# Side-chain replacements in a nanobody against a KOW domain-containing protein

The target, a KOW domain-containing protein from Gammaproteobacteria: MEKEFYEGNRSKTMPFVINDTVEITFGPAEGKLAVVISIDPNELSMSYLVEQGDGSGDLVIEAKHLKLI

The starting binder, a nanobody: QVQLQESGGGLVQSGGSLRLSCAASRNFSFRYEAGWYRQAPGNQRELVASITGSGRTNYVDSVKGRFTISRDIAENTVYLQMNSLNPEDTAVYYCKGFDVENGRLYFYWGKGTQVTVSS

Backbone model:
Amino acid sequence: MEKEFYEGNRSKTMPFVINDTVEITFGPAEGKLAVVISIDPNELSMSYLVEQGDGSGDLVIEAKHLKLI
Amino acid sequence: QVQLQESGGGLVQSGGSLRLSCAASRNFSFRYEAGWYRQAPGNQRELVASITGSGRTNYVDSVKGRFTISRDIAENTVYLQMNSLNPEDTAVYYCKGFDVENGRLYFYWGKGTQVTVSS
């Protein structure tokens, strides 16, 4: 799981990988561009830590609320 | 090469208004996120306002209700309307444009325009 992410190996269970450019598609940050920087270790859902391009800081976002650009 | 150029800065009395413009060169389009930032002497550059590709806006608390970011895609320009200015708004204002090429996020900065608010 973590190896796939850092090696850039996309799969059905790893839809985003390190350094992907994404758009946030839901919530207060909807429409913001960000870069995927890590997997969140939350057991309940696949989530990612993303760094917002505008410098507003990092967010943890569920995979279903990210879109690859 | 991509160039962003701010205009509309200057000296204004407290309570006054200014409208900043950021025009982009022909090799850039304001179709993604864009933003206005400012830097006062001795401080780090800070976000003031942003606008997403879909047109959603965001503001820092200190400017909410006074500043409005907007975009005219046909004119390839982003604006910042600044009303009810106070001396604490004095800074160099910078425009930032976002672009995505081959899955990578790029940033382009303008050269800055000085805004000075006198009491």

The site includes the target's T21, a stretch from P28 to V35, a loop carrying G53 and D54, and I69. All three binder CDRs reach it, along with framework residue Y37. Numbering is sequential along each chain and follows no antibody scheme. Every structure and binding outcome here is a computed prediction, with no assay behind it. Each design modifies the running best, initially the starting binder, and is compared with it.

1. What is the expected affinity change for the Y32H variant? An increase. In CDR1, Y32 rests against target L33, which the smaller histidine only grazes. Binder T52 gains contact with target K32, but that lysine loses its salt bridge to binder E33 and its hydrogen bond to binder S50. These contacts do not explain the gain. Y32H is carried forward.

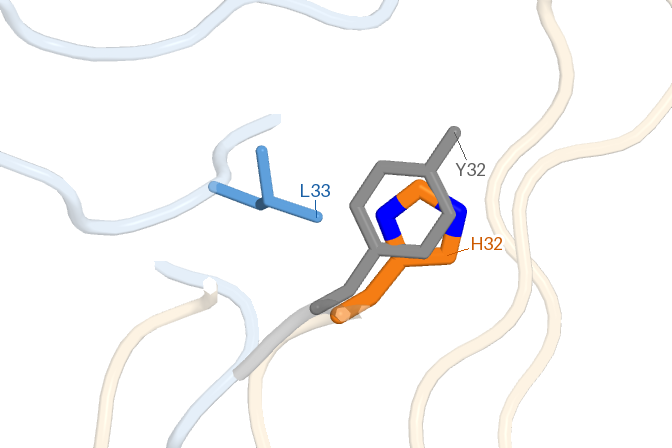
Y32H beside target L33, with the old side chain gray, the new one orange and target residues blue, as in all close-ups. These views use one predicted model apiece and draw its polar contacts as dashes; only those that persist from model to model count as bonds in the text.

2. Does F98I weaken or strengthen predicted binding? It weakens it greatly, and no reliable complex emerges. F98, in CDR3, lies against target L33, G53 and D54. Isoleucine is also hydrophobic, but it is shorter and branches next to the backbone, so it may be unable to cover the same surface.

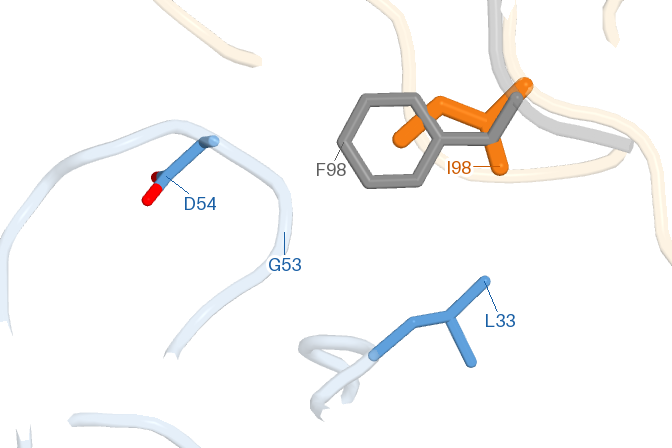
F98I with target L33, G53 and D54.

3. Is modelled binding diminished in the G103Y variant? Yes, severely, with no trustworthy placement of the binder. The backbone of G103, in CDR3, hydrogen-bonds to target T21. Glycine allows turns that other residues find difficult, and tyrosine may distort the loop or simply lack room.

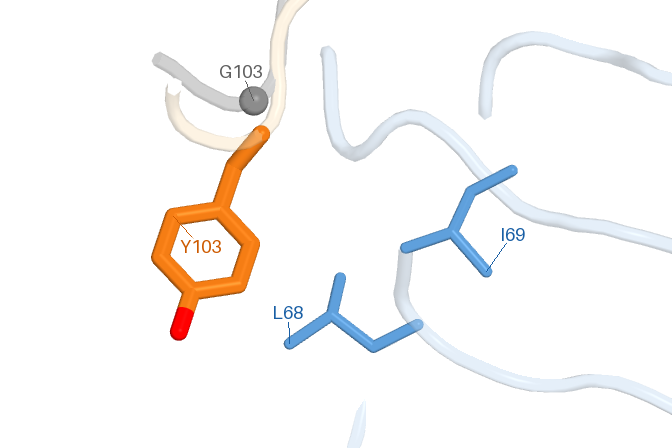
G103Y with target L68 and I69.

4. Does the L105F variant gain or lose predicted affinity? It loses a great deal, and its binding position becomes uncertain. L105, in CDR3, fits against target L33 and V35 while its backbone hydrogen-bonds to target T21. The hydrophobic patch suits leucine, whereas a larger, rigid ring plausibly crowds it.

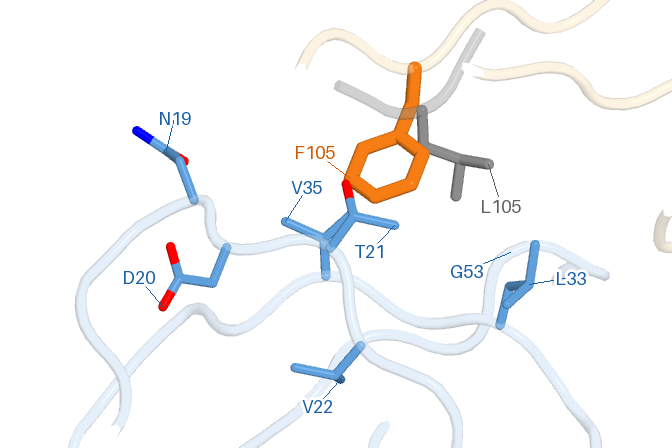
L105F laid onto the earlier design's pose, with target residues including T21, L33 and V35.

5. Will E33Y let the binder engage the target more strongly in the model? No, far less strongly, and without a dependable fit. Binder E33, in CDR1, lies along target K32 and hydrogen-bonds to the backbone of target L33, though it is close to the like charge of target D54. Tyrosine removes that repulsion, but probably brings too much bulk and gives up a useful carboxylate.

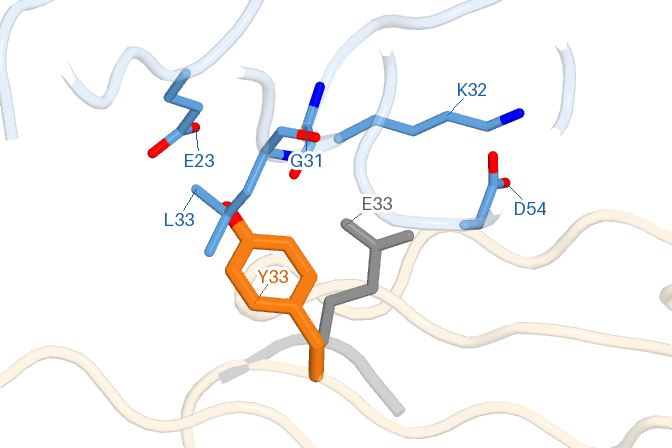
E33Y laid onto the earlier design's pose, with target residues including K32, L33 and D54.

6. What affinity change is expected for L105F/F107E? A large decrease, with the complex left unresolved. Alongside the ring at 105, this design puts an acid in place of CDR3's F107, which covers target G53. Because L105F alone already does comparable harm, the result says little about F107E.

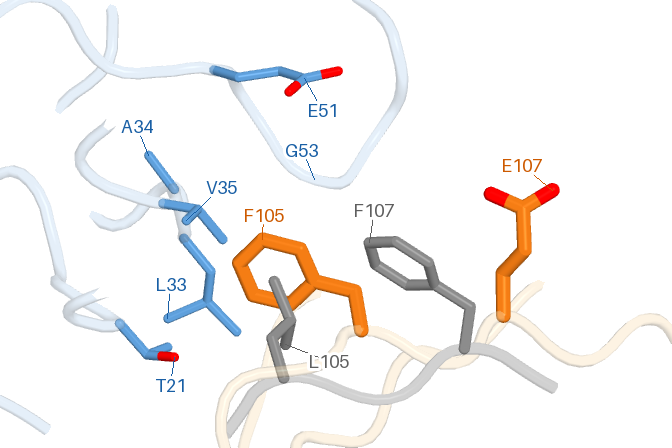
L105F/F107E with target residues including T21, L33, V35 and G53.

7. Does E33P/F107K weaken or strengthen computed binding? It weakens it sharply, leaving no credible binding arrangement. Proline constrains CDR1 and cannot reproduce glutamate's hydrogen bond to the target L33 backbone. Lysine replaces the ring over target G53 with a flexible, charged chain. Either could be responsible.

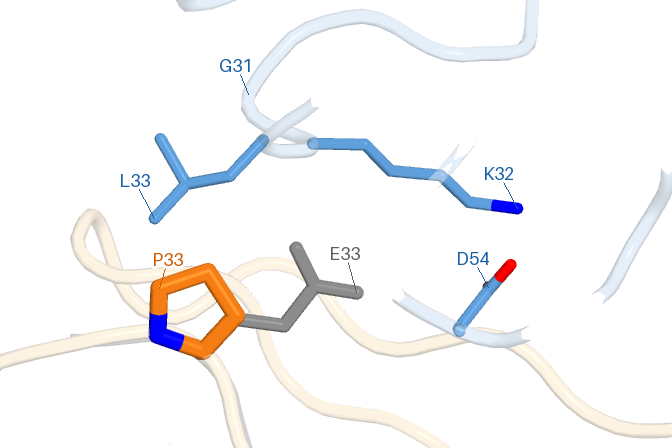
E33P laid onto the earlier design's pose, with target G31, K32, L33 and D54.

8. Is predicted binding diminished in the E33V variant? Yes, heavily, and the binder finds no convincing position. Valine is small, so bulk cannot be the only hazard at 33. Like tyrosine and proline, it lacks the carboxylate, which suggests that this group matters beside target K32 and the L33 backbone.

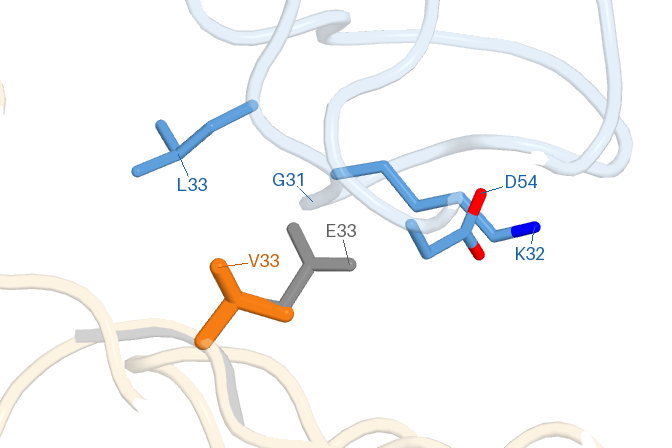
E33V laid onto the earlier design's pose, with target G31, K32, L33 and D54.

9. Does the S50R variant gain or lose modelled affinity? It loses much of it, and no clear binding mode remains. S50, in CDR2, only brushes target K32 and D54. Arginine could in principle pair with the aspartate, but it may be too long for the gap and would bring positive charge near the lysine.

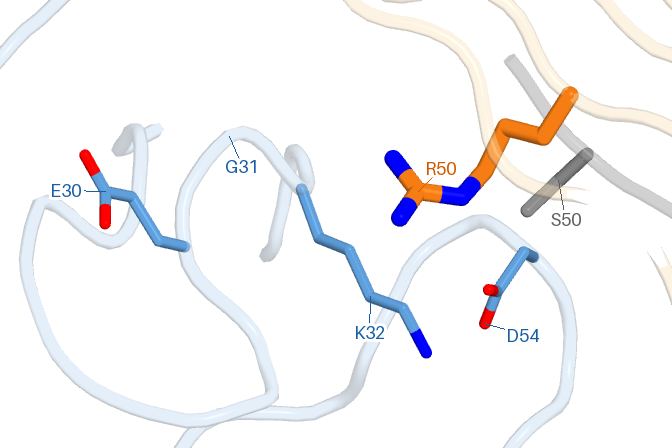
S50R with target E30, G31, K32 and D54.

10. Is N58V/F98L predicted to engage the target more strongly? No, much less strongly, with the docking in doubt. N58, in CDR2, touches target K32, and valine removes its polar amide. Leucine shortens the side chain that spans target L33, G53 and D54. The loss echoes F98I, but cannot be assigned to either replacement.

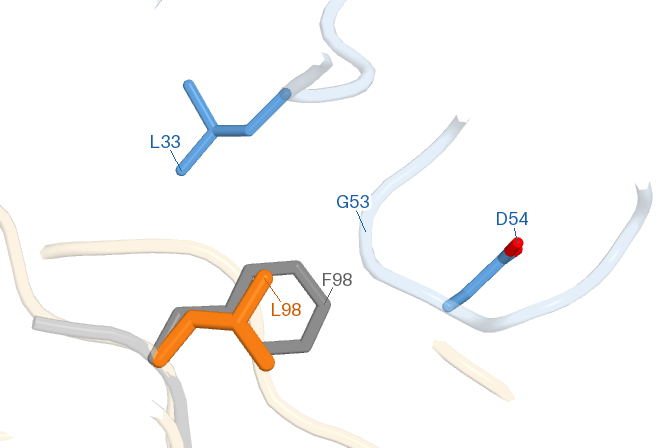
F98L with target L33, G53 and D54.

11. What is the expected affinity change for T52I? A steep decrease, with no well-defined complex. T52, in CDR2, sits against target G31 and K32. Isoleucine keeps threonine's branching but trades its hydroxyl for a larger hydrophobic group, which may not fit so near the target backbone.

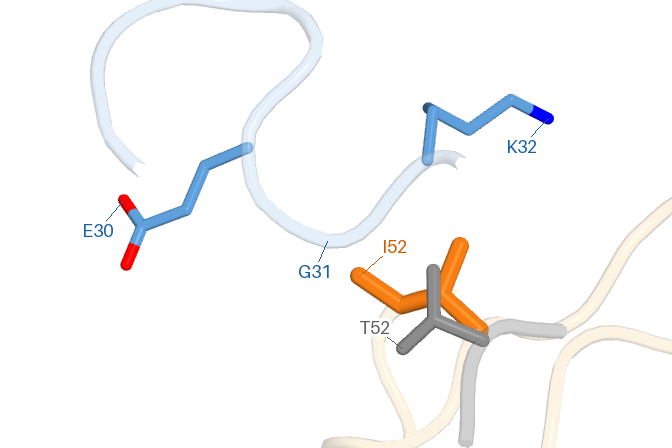
T52I with target E30, G31 and K32.

12. Does T52N/F107Q weaken or strengthen predicted binding? It weakens it drastically, and the binder cannot be placed reliably. Asparagine changes the shape facing target G31 and K32, while glutamine removes the aromatic cover from target G53. Both are polar amides that may fit less snugly, though their effects cannot be separated.

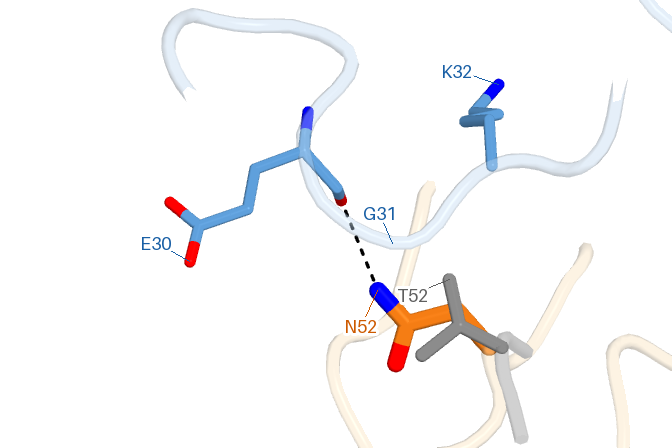
T52N with target E30, G31 and K32.

13. Is computed binding diminished in the S50D/R104K variant? Yes, greatly, and the geometry of the complex is uncertain. R104, in CDR3, only skims target T21, and lysine preserves its charge. Aspartate at 50 brings another acid near target D54 and binder E33. Repulsion there is a plausible cause, but S50D is not tested alone.

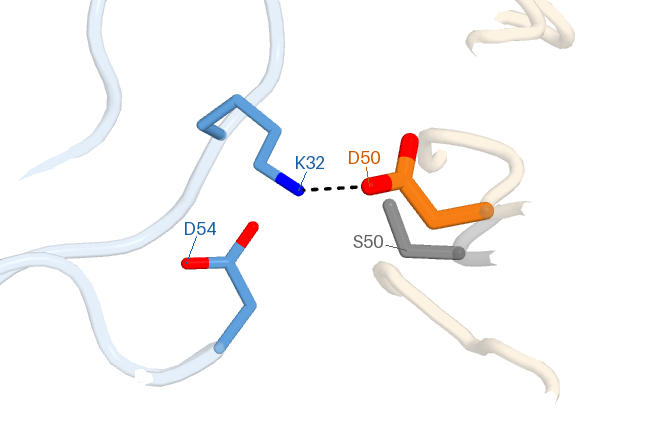
S50D with target K32 and D54.

14. Does the N58Y/F98M variant gain or lose predicted affinity? It gains. Where N58 touches just target K32, tyrosine also reaches target A29 and hydrogen-bonds to the backbone of target P28 and E30. Methionine keeps phenylalanine's contacts with target L33, G53 and D54, perhaps because its unbranched chain has enough reach and flexibility. The new contacts point to Y58, although neither replacement is isolated. Both join the running best.

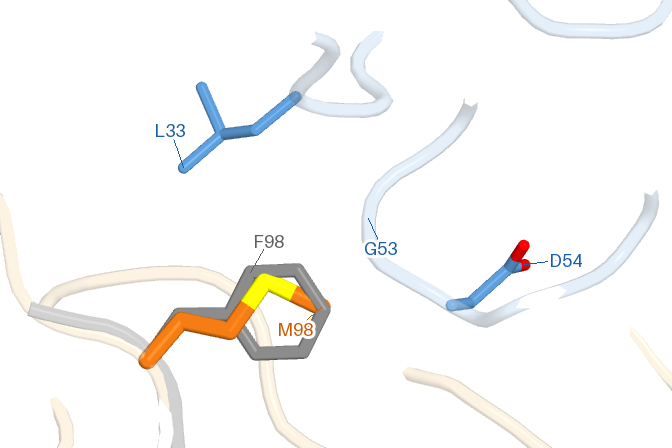
F98M with target L33, G53 and D54.

15. Will T52V/R56Y let the binder engage the target more strongly in the model? No, less strongly. In CDR2, valine still meets target G31 and K32, and tyrosine lies against target E30 as arginine does. The contacts leave the decline unexplained, though losing a hydroxyl at 52 or a positive charge near the glutamate could contribute.

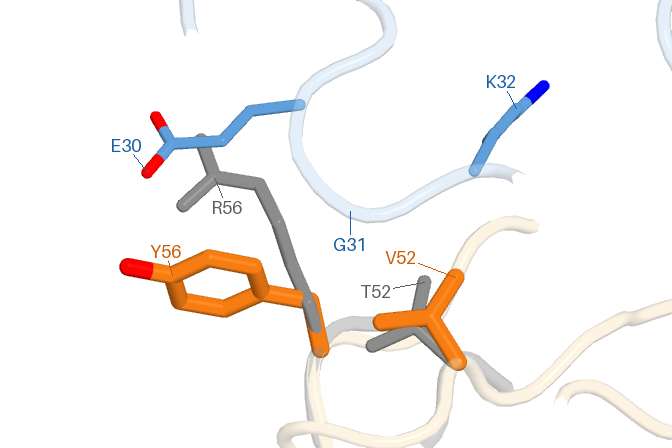
T52V/R56Y with target E30, G31 and K32.

16. What is the expected affinity change for Y58W? A decrease. Tryptophan loses the hydrogen bonds to the target P28 and E30 backbone and the contact with target A29, retaining only a glancing touch on target K32. This loop appears to favor tyrosine's shape and terminal hydroxyl over a larger aromatic surface.

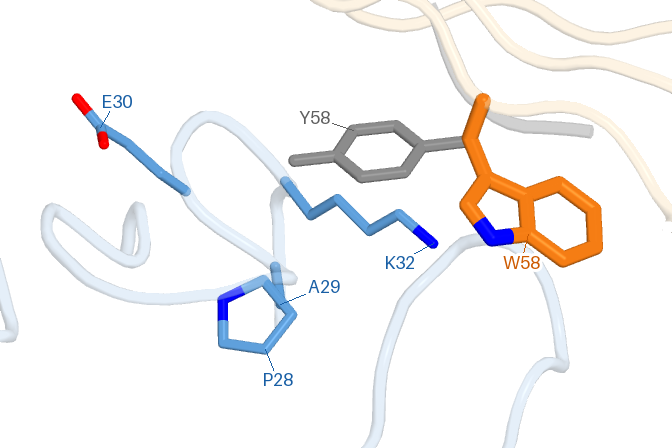
Y58W with target P28, A29, E30 and K32.

17. Does E33D weaken or strengthen modelled binding? It strengthens it. The shorter acid keeps the hydrogen bond to the target L33 backbone and now nestles against that residue instead of target K32. It is also no longer close to the like charge of target D54, which gains a hydrogen bond and closer contact with binder S50. Binder M98 loses its contact with target L33. Keeping the carboxylate while easing repulsion probably accounts for the gain, and E33D is carried forward.

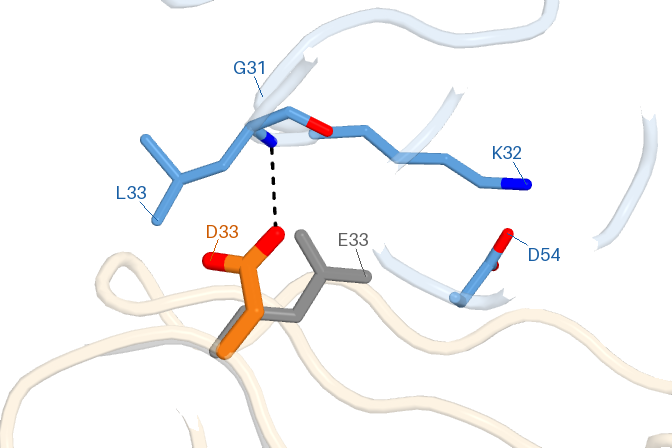
E33D with target G31, K32, L33 and D54.

18. Is predicted binding diminished in the R56V/Y58F variant? Yes, it is. In the running best, R56 now forms a salt bridge with target E30, a residue that valine scarcely reaches. Phenylalanine keeps tyrosine's contacts with target A29 and K32 but cannot make its hydrogen bond to the target E30 backbone. Two polar links disappear together, so the cost of each is unknown.

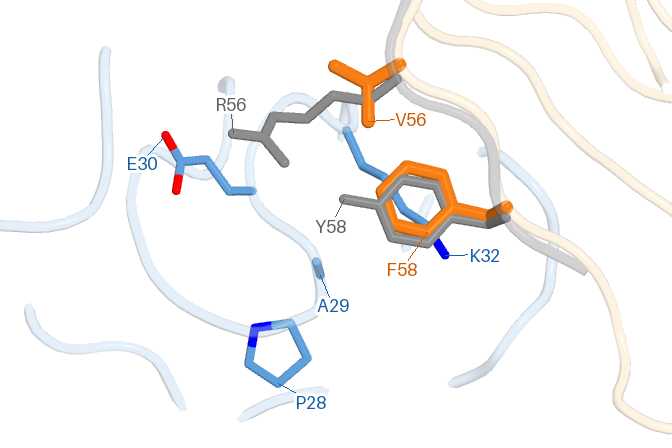
R56V/Y58F with target P28, A29, E30 and K32.

19. Does the V100H variant gain or lose computed affinity? It loses affinity. V100, in CDR3, touches target T21 and I69, while histidine keeps only I69. Elsewhere, binder H32 loses the contact it has by now made with target L33, and binder R56 trades its salt bridge with target E30 for a hydrogen bond to that residue's backbone. A compact hydrophobic side chain seems the better fit, with the larger, polar ring perhaps shifting the binder.

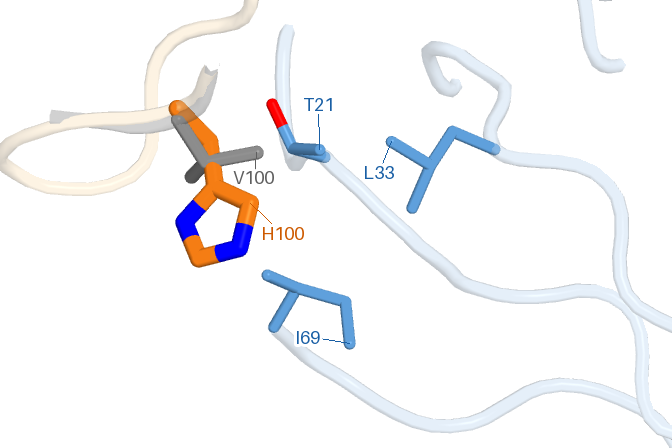
V100H with target T21, L33 and I69.

The best overall is design 17, which carries Y32H/E33D/N58Y/F98M. It is predicted to bind far better than the starting nanobody, with a confidently modelled interface.

Its sequence: QVQLQESGGGLVQSGGSLRLSCAASRNFSFRHDAGWYRQAPGNQRELVASITGSGRTYYVDSVKGRFTISRDIAENTVYLQMNSLNPEDTAVYYCKGMDVENGRLYFYWGKGTQVTVSS

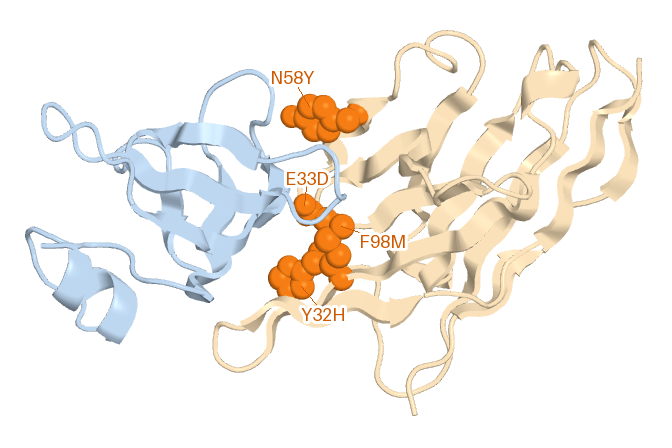
The whole final complex, with the target pale blue, the binder pale orange and side chains that differ from the start shown as orange spheres.

The predictions favor a binder that combines close hydrophobic fit with hydrogen bonds to the target's backbone. In CDR3, that means valine at 100 against target T21 and I69, glycine at 103 bonding to target T21, and leucine at 105 against target T21, L33 and V35. Methionine or phenylalanine at 98 covers target G53 and D54. Binder F107 also covers G53, although its replacements all come in pairs and leave its importance unsettled.

On the polar side, the predictions favor a short acid at binder position 33 to meet the target L33 backbone, and a small serine at 50 to hydrogen-bond with target D54. Binder Y37 and K96 hold the backbone of target D54 and G53, respectively, but are never varied. In CDR2, the preferred set is threonine at 52 against target G31 and K32, arginine at 56 paired with target E30, and tyrosine at 58 reaching that residue's backbone. Histidine is favored over tyrosine at 32, for reasons that remain unclear.

The predictions argue against larger side chains at binder positions 50, 52, 100, 103 and 105, tryptophan at 58, isoleucine at 98, and loss of the acid at 33. They also suggest keeping negative charge from crowding target D54.